The target was an F-box associated domain-containing protein from Brassica, possibly just one domain of it.

Target sequence: MLISKRCVNECVVDDVLYSHDRVMNTLRAYDPNQKSWRVVEGVEELLARTICSDWSYTVRYGGNLALLFRRPGEIWCAEISLERRLGGEIWGKLSGVIRF

Starting binder: RRRRRRKEVAEAEARLERVVRRHGPNSVEPVEALYDTFVERVRGAPRAEAQRAQQVFNSVLIRYFRRVRRPSPELKRAAKRFIRRALRLAREAR

A model of the two together, with the target as the first chain:
């Protein structure tokens, strides 16, 4: 939809562009060599908790990514540490949660 | 340009810290002041500037909440209002 594409849910962390793909419900990192997105591994259980949210928002937070999203009665801020591995894979790990 | 973000974060944090010293760490006033500063920054600004400010101000809010022990229900409600209103304002910017 035009509105969802205009509302870019992306940010840059350590020169890598990340986006939360709400259609596929994946966290993606842009690979400029292939001009394509690749899926960030290791955060599938966290992202499953975003399904009920009508929005999400990525924030650069230090050297990490923070994902903001709604849960019933609260907003979660999930801090994700990112690690590039051999072969160009990027792995995410939940390192903390703040509940508002 | 990239150093601009660092300066903006430092400025917003300094303002927040002044309000925290005046009202206390679990009070709502620091979050309300942060929001007022955000609104001033995005008033009449193009969308790219509003989105940049949203990144800055959300990161300041997150860092603040990591330092607050046992935030009050009122403080949590103020933070939720901030996040939702900032998201709306940045999406509606021209």
């Amino acid at each position: 939809m035009l509105i969802s594409k205009r509302c870019v849910n992306e940010c840059v962390v350590d020169d890598v562009l990340y986006s939360h793909d709400r259609v596929m419900n994946t966290l993606r990192a842009y690979d400029p060599n292939q001009k394509s997105w690749r899926v960030v591994e290791g955060v599938e259980e966290l992202l499953a908790r975003t399904i009920c949210s009508d929005w999400s928002y990525t924030v650069r937070y230090g050297g990490n990514l923070a994902l903001l999203f709604r849960r019933p009665g609260e907003i979660w801020c999930a801090e994700i540490s990112l690690e590039r591995r051999l072969g160009g894979e990027i792995w995410g790990k939940l390192s903390g949660v703040i509940r508002f | 340009r990239r150093r601009r973000r660092r300066k903006e974060v430092a400025e917003a944090e300094a303002r927040l810290e002044r309000v925290v010293r005046r009202h206390g760490p679990n009070s709502v006033e620091p979050v309300e002041a942060l929001y007022d500063t955000f609104v001033e920054r995005v008033r009449g600004a193009p969308r790219a500037e509003a989105q940049r400010a949203q990144q800055v101000f959300n990161s300041v809010l997150i860092r603040y909440f990591r330092r607050v022990r046992r935030p009050s229900p009122e403080l949590k409600r103020a933070a939720k209002r901030f996040i939702r209103r900032a998201l709306r304002l940045a999406r509606e910017a021209r």

The structures and binding effects described here, however plausible, are only computed predictions, not measurements.

The first mutant was Q55T, in the binder's third helix. Q55 hydrogen bonded to the target's Y57 and to the backbone of its T58 and R60. Predicted affinity was badly compromised. T55 only grazed target V59, the binder shifted, and binder R5 lost its hold on target R60. Threonine is polar too, but it was probably too short to reach the groups that glutamine had engaged.

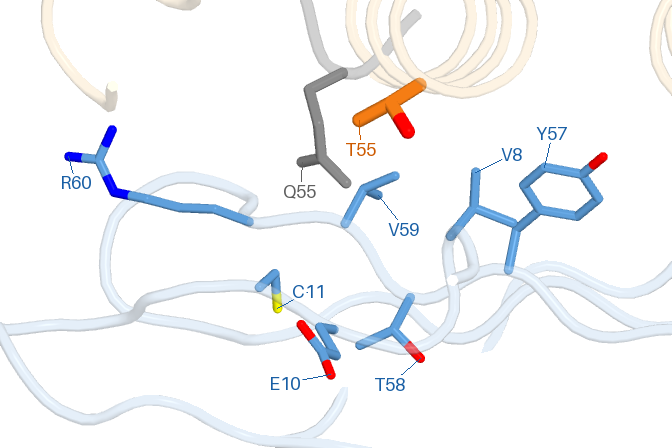
Q55T near target Y57, T58, V59 and R60, with the old side chain in gray, the new one in orange and the target's residues in blue. Throughout, dashed lines are the polar contacts of just the one model drawn; a bond that most other predictions lack is treated as absent in the text.

I83L changed a residue in the fourth helix that rested against the target's W55, I75 and F100. The mutation was expected to lower affinity sharply. Leucine kept I75 and F100 but traded W55 for target L68, a modest change that hardly accounts for so large an effect. Both side chains are equally large and greasy, so the site may have depended on isoleucine's shape, which branches closer to the backbone.

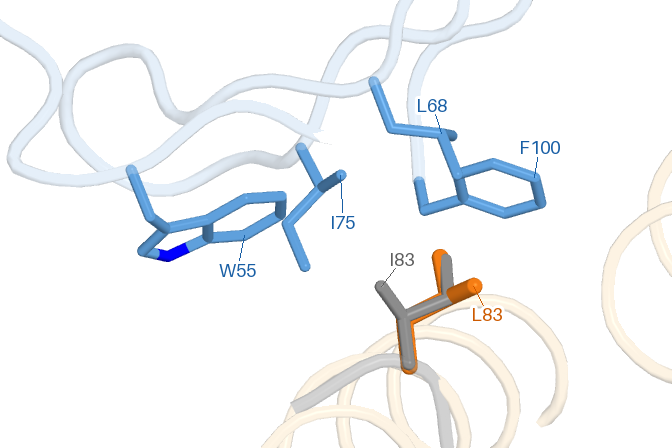
I83L among target W55, L68, I75 and F100.

R66F/K76R altered both of these helices. R66 lay against target Y61 and I98 and formed a salt bridge with E79, while K76 leaned on target F100. With this pair built in, the target was predicted to find the binder a much looser partner. F66 touched Y61, C77, E79 and I98, but could not make the salt bridge. R76 left F100 to hydrogen bond with the backbone of target R99, and binder R5 came off target R60. Putting a nonpolar ring beside the acidic E79 may have been costly, although this mutant could not separate the two mutations.

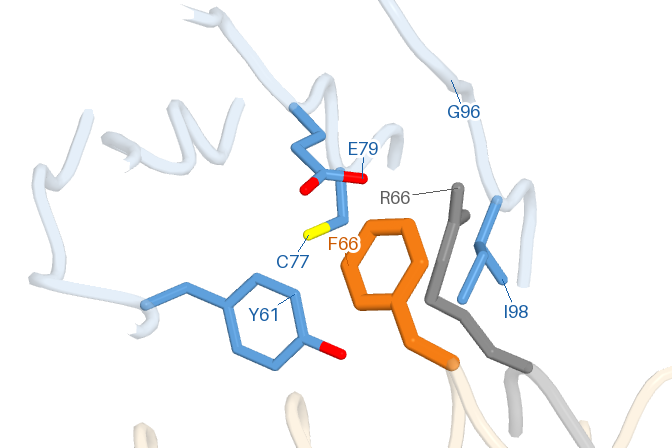
R66F beside target Y61, C77, E79 and I98.

K80T/R91F lay entirely in the fourth helix. K80 stretched across target E74, I75 and F100 and hydrogen bonded to the backbone of G73, whereas R91 just brushed target C7 and W55. Predicted affinity fell steeply. The complex could not be modelled with confidence, leaving no new contacts to read. Shortening the well-connected K80 was the more obvious suspect, but the new aromatic ring at 91 could also have contributed.

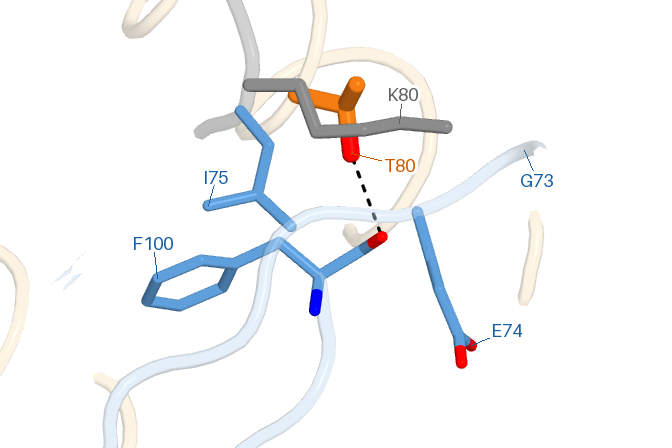
K80T with target G73, E74, I75 and F100.

R5E reversed a charge in the first helix. R5 lay against target R60 and hydrogen bonded to its backbone, which held two positive charges close together. The mutation was expected to leave affinity essentially intact. E5 made a salt bridge with R60 in place of the old contacts. The better charge match perhaps just paid for the lost hydrogen bond and packing, and the current lead remained the starting design.

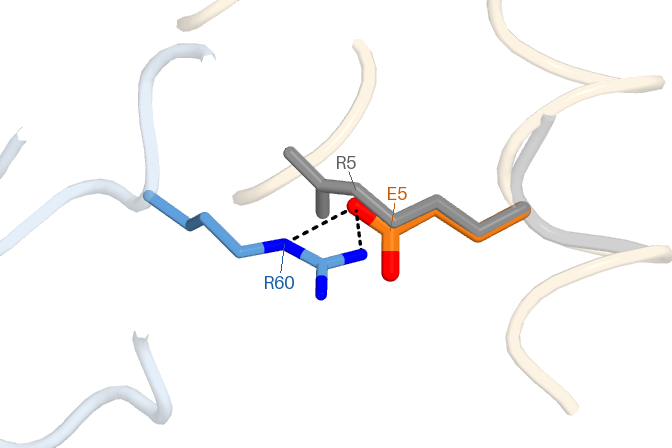
R5E next to target R60.

Q55M returned to the glutamine that hydrogen bonded along target residues 57 to 60. The model made this mutant a far looser partner for the target. Methionine settled against target V8 and V59 without making those bonds. Binder R5 again left target R60, and binder R6 moved near that like charge. Since methionine has about the reach of glutamine, length alone seemed insufficient here, and the polar amide probably mattered.

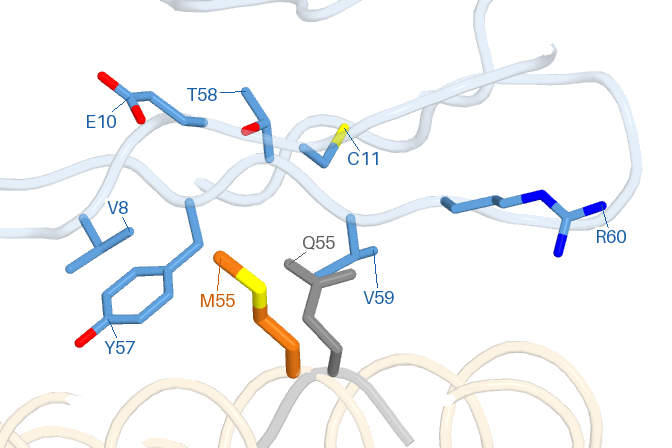
Q55M among target V8, Y57, T58, V59 and R60.

Q51M sat one helical turn earlier, where the glutamine made only glancing contact with target Y57. Predicted affinity was severely compromised. M51 found target V8 and binder I83 picked up target L68, while binder K76 lost target F100. These contacts offered no clear explanation for the size of the drop, but they showed that a lightly engaged position was not necessarily free to change.

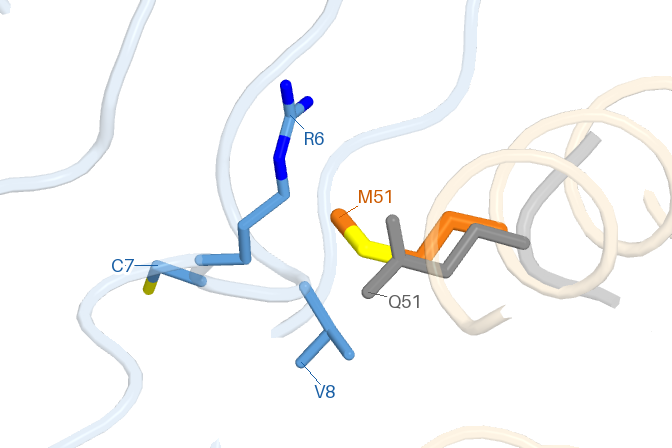
Q51M near target R6, C7 and V8.

R47N/Q55I combined two mutations in the third helix. R47 sat close to the like charge of target R6, and Q55 still made its hydrogen bonds to the target's strand. The pair was expected to lower affinity greatly. N47 had no lasting contact, and I55 nestled against target C7, V8 and Y57. Binder N58 gained target L68, while binder R5 once more lost target R60. The effect of R47N was not isolated, but the result matched the other mutants at 55, suggesting that nonpolar contact was a poor substitute for glutamine's amide.

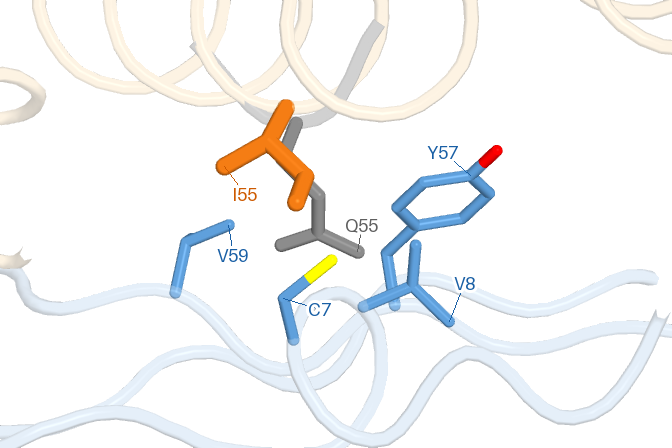
Q55I with target C7, V8, Y57 and V59, shown with the old binder laid onto the new pose.

K80R changed the lysine that crossed target E74, I75 and F100 and bonded to the backbone of G73. With this mutation, the target was predicted to find the binder a tighter partner. Arginine kept the packing but hydrogen bonded to the backbone of F100 instead, and binder L61 also came into contact with F100. Arginine preserves a long, positive side chain while offering more hydrogen bond donors, which likely helped it hold the end of the target chain. K80R became the current lead.

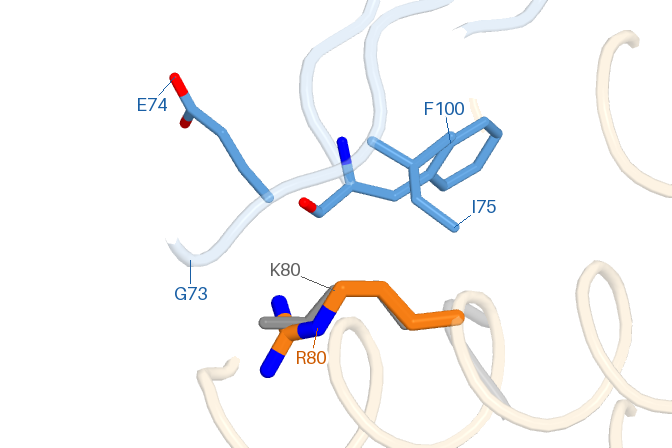
K80R alongside target G73, E74, I75 and F100.

F65I/K76R, made on that new lead, changed two neighbors of target F100. F65 touched both I98 and F100, and K76 touched F100. Predicted affinity was compromised. I65 and R76 each kept F100, but I65 no longer reached I98. Binder L61 also lost F100, and binder R2 approached the like charge of target R60. The smaller isoleucine plausibly left this hydrophobic patch underfilled, though it was not tested alone.

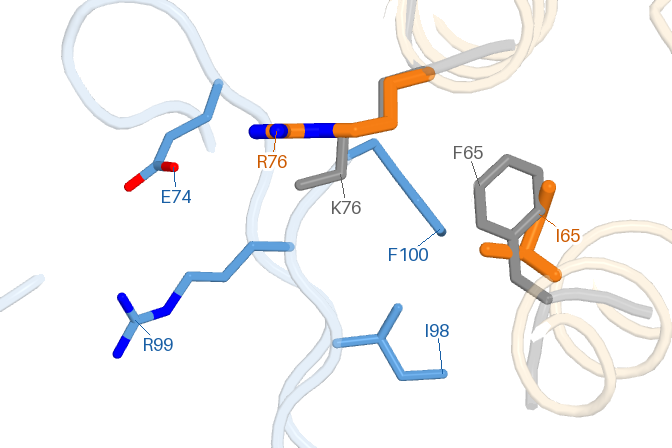
F65I/K76R around target E74, I98, R99 and F100.

S59V/R63D changed successive turns of the third helix. Binder S59 only skimmed target V59, R60 and Y61, while R63 lay against Y61. Together the mutations were expected to raise affinity. The binder's new V59 packed against Y61, and D63 both touched that tyrosine and hydrogen bonded to it. Nearby, binder N58 gained target Y57. Binder Q55 gave up its earlier bonds to Y57 and T58, now bonding to Y57 through its own backbone and resting on target V59, so its original bonding pattern was evidently not indispensable.

Tyrosine offers a greasy ring and a polar hydroxyl, and a valine with an aspartate could suit both, although neither mutation could be credited separately. Both joined K80R in the current lead.

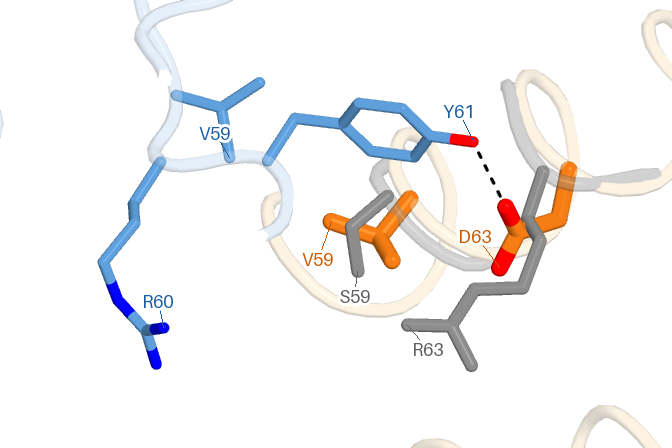
S59V/R63D facing target V59, R60 and Y61.

R66W/I83V came next. In the current lead, R66 lay against target Y61 and I98, now without its salt bridge, and I83 touched target L68, I75 and F100. The target was predicted to find this mutant a much looser partner. No reliable binding arrangement emerged. Tryptophan may have been too bulky at 66, or valine too small at 83, and both positions had already featured in mutants that fared poorly. Notably, I83 here had the same neighbors as the earlier leucine, which pointed more toward side chain shape than the loss of W55 as the trouble with I83L.

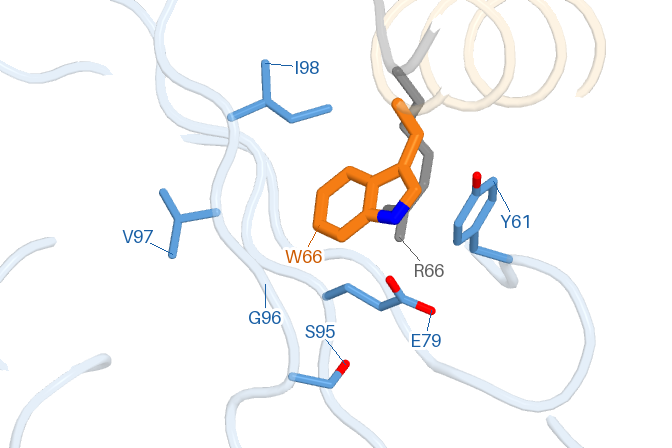
R66W near target Y61, E79 and I98.

R47Q removed a positive charge from a residue that by now had no persistent contact with the target. Predicted affinity was essentially unaltered. Q47 made no lasting contact either, as would fit a position outside the working interface. This also hinted that Q55I had been the larger problem in R47N/Q55I, though the substitution and the background differed. The current lead stayed as it was.

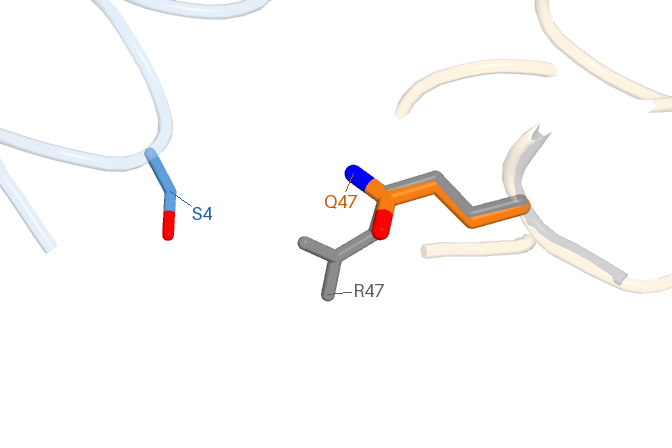
R47Q with target S4.

L87R put a charge in the fourth helix, where leucine had touched target W55 and Y57. It was expected to leave affinity about the same. R87 kept W55 and lost Y57. Arginine's long stem and flat tip can both lie against an aromatic ring, which may explain how it stood in for leucine. The mutation was not carried forward.

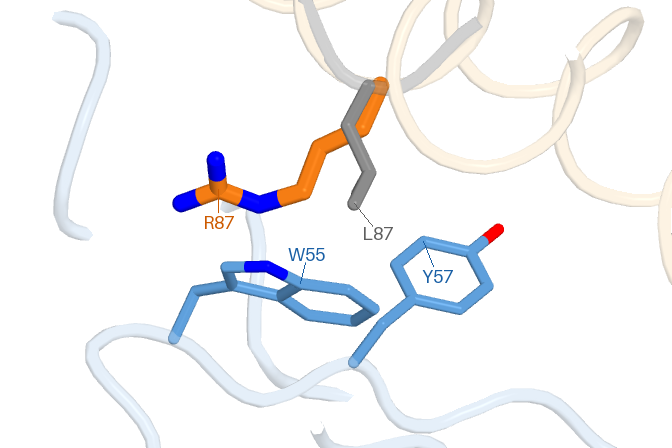
L87R beside target W55 and Y57.

K76R was then tried by itself, replacing the lysine that leaned on target F100. In the model, the target found the binder a practically unchanged partner. R76 kept F100 and added a salt bridge with target E74. An exposed salt bridge competes with water and may add little. The result suggested that R66F and F65I had driven the losses when paired with K76R, although those mutants were built on earlier leads. The current lead kept its lysine.

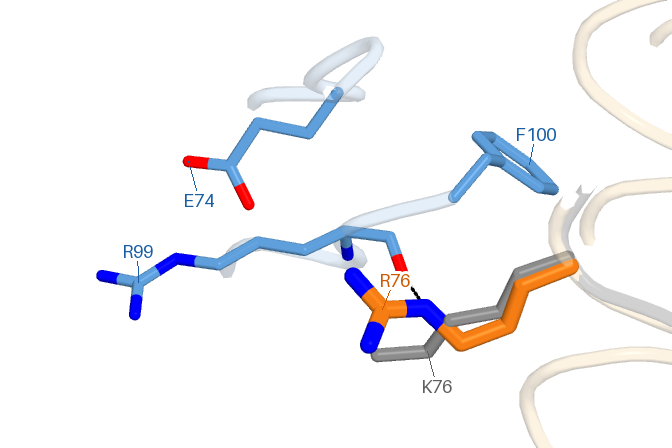
K76R near target E74, R99 and F100.

L61F/K76Y placed aromatic rings at two binder positions that both touched target F100. Predicted affinity was heavily compromised. The binder could not be placed confidently on the target, so no contacts were available to explain the result. The extra rings may have crowded a site already surrounded by binder side chains, or losing the charge at 76 may have mattered.

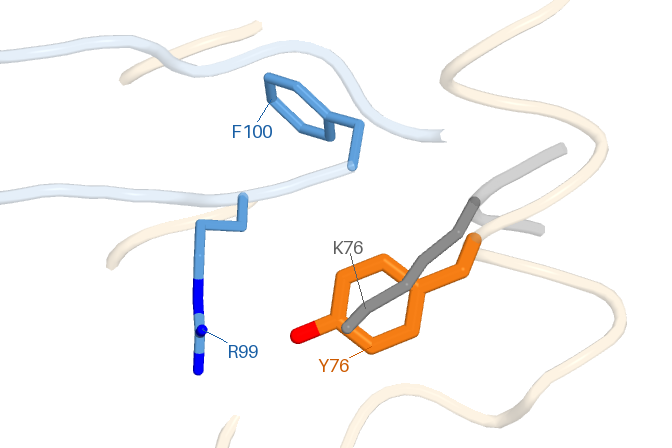
K76Y next to target R99 and F100.

The best design overall was therefore S59V/R63D/K80R, whose predicted binding was far better than that of the starting design, with a confidently modelled interface.

Final binder: RRRRRRKEVAEAEARLERVVRRHGPNSVEPVEALYDTFVERVRGAPRAEAQRAQQVFNVVLIDYFRRVRRPSPELKRAARRFIRRALRLAREAR

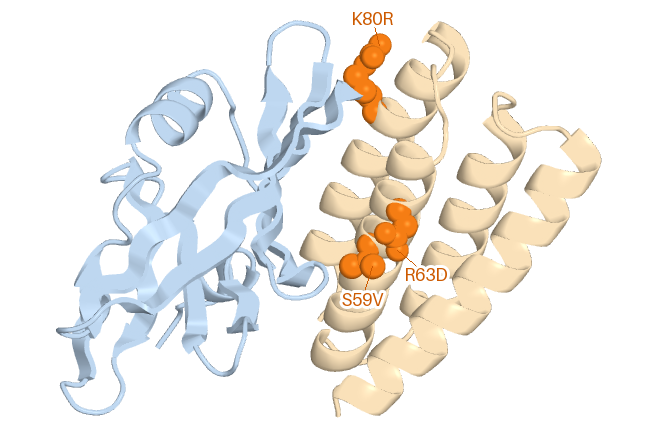
The whole final complex, with the target in pale blue, the binder in pale orange and the side chains that differ from the start as orange spheres.

For this target, the predictions favored a binder whose third and fourth helices fit closely around its exposed aromatic residues. Target F100 and its neighbors I98, I75 and L68 were best served by binder L61, F65, A79 and I83, with long positive side chains at 76 and 80. Arginine was preferred at 80, where it reached the F100 backbone, while lysine and arginine did equally well at 76. Around target Y61, the favored combination was nonpolar V59 and I62, hydrogen bonding D63, and the long, flexible R66. Along target Y57 and V59, the binder's Q54, Q55 and N58 made the contacts, and glutamine beat every alternative tried at 55.

The predictions argued against methionine at 51, shorter or nonpolar residues at 55, and even leucine at 83. With less certainty, because the mutations came in pairs, they also disfavored new aromatic rings at 61, 66 and 76 and smaller side chains at 65, 80 and 83. Positions 5, 47 and 87 tolerated the charge changes tried, but new salt bridges, at 5 or 76, brought no predicted gain.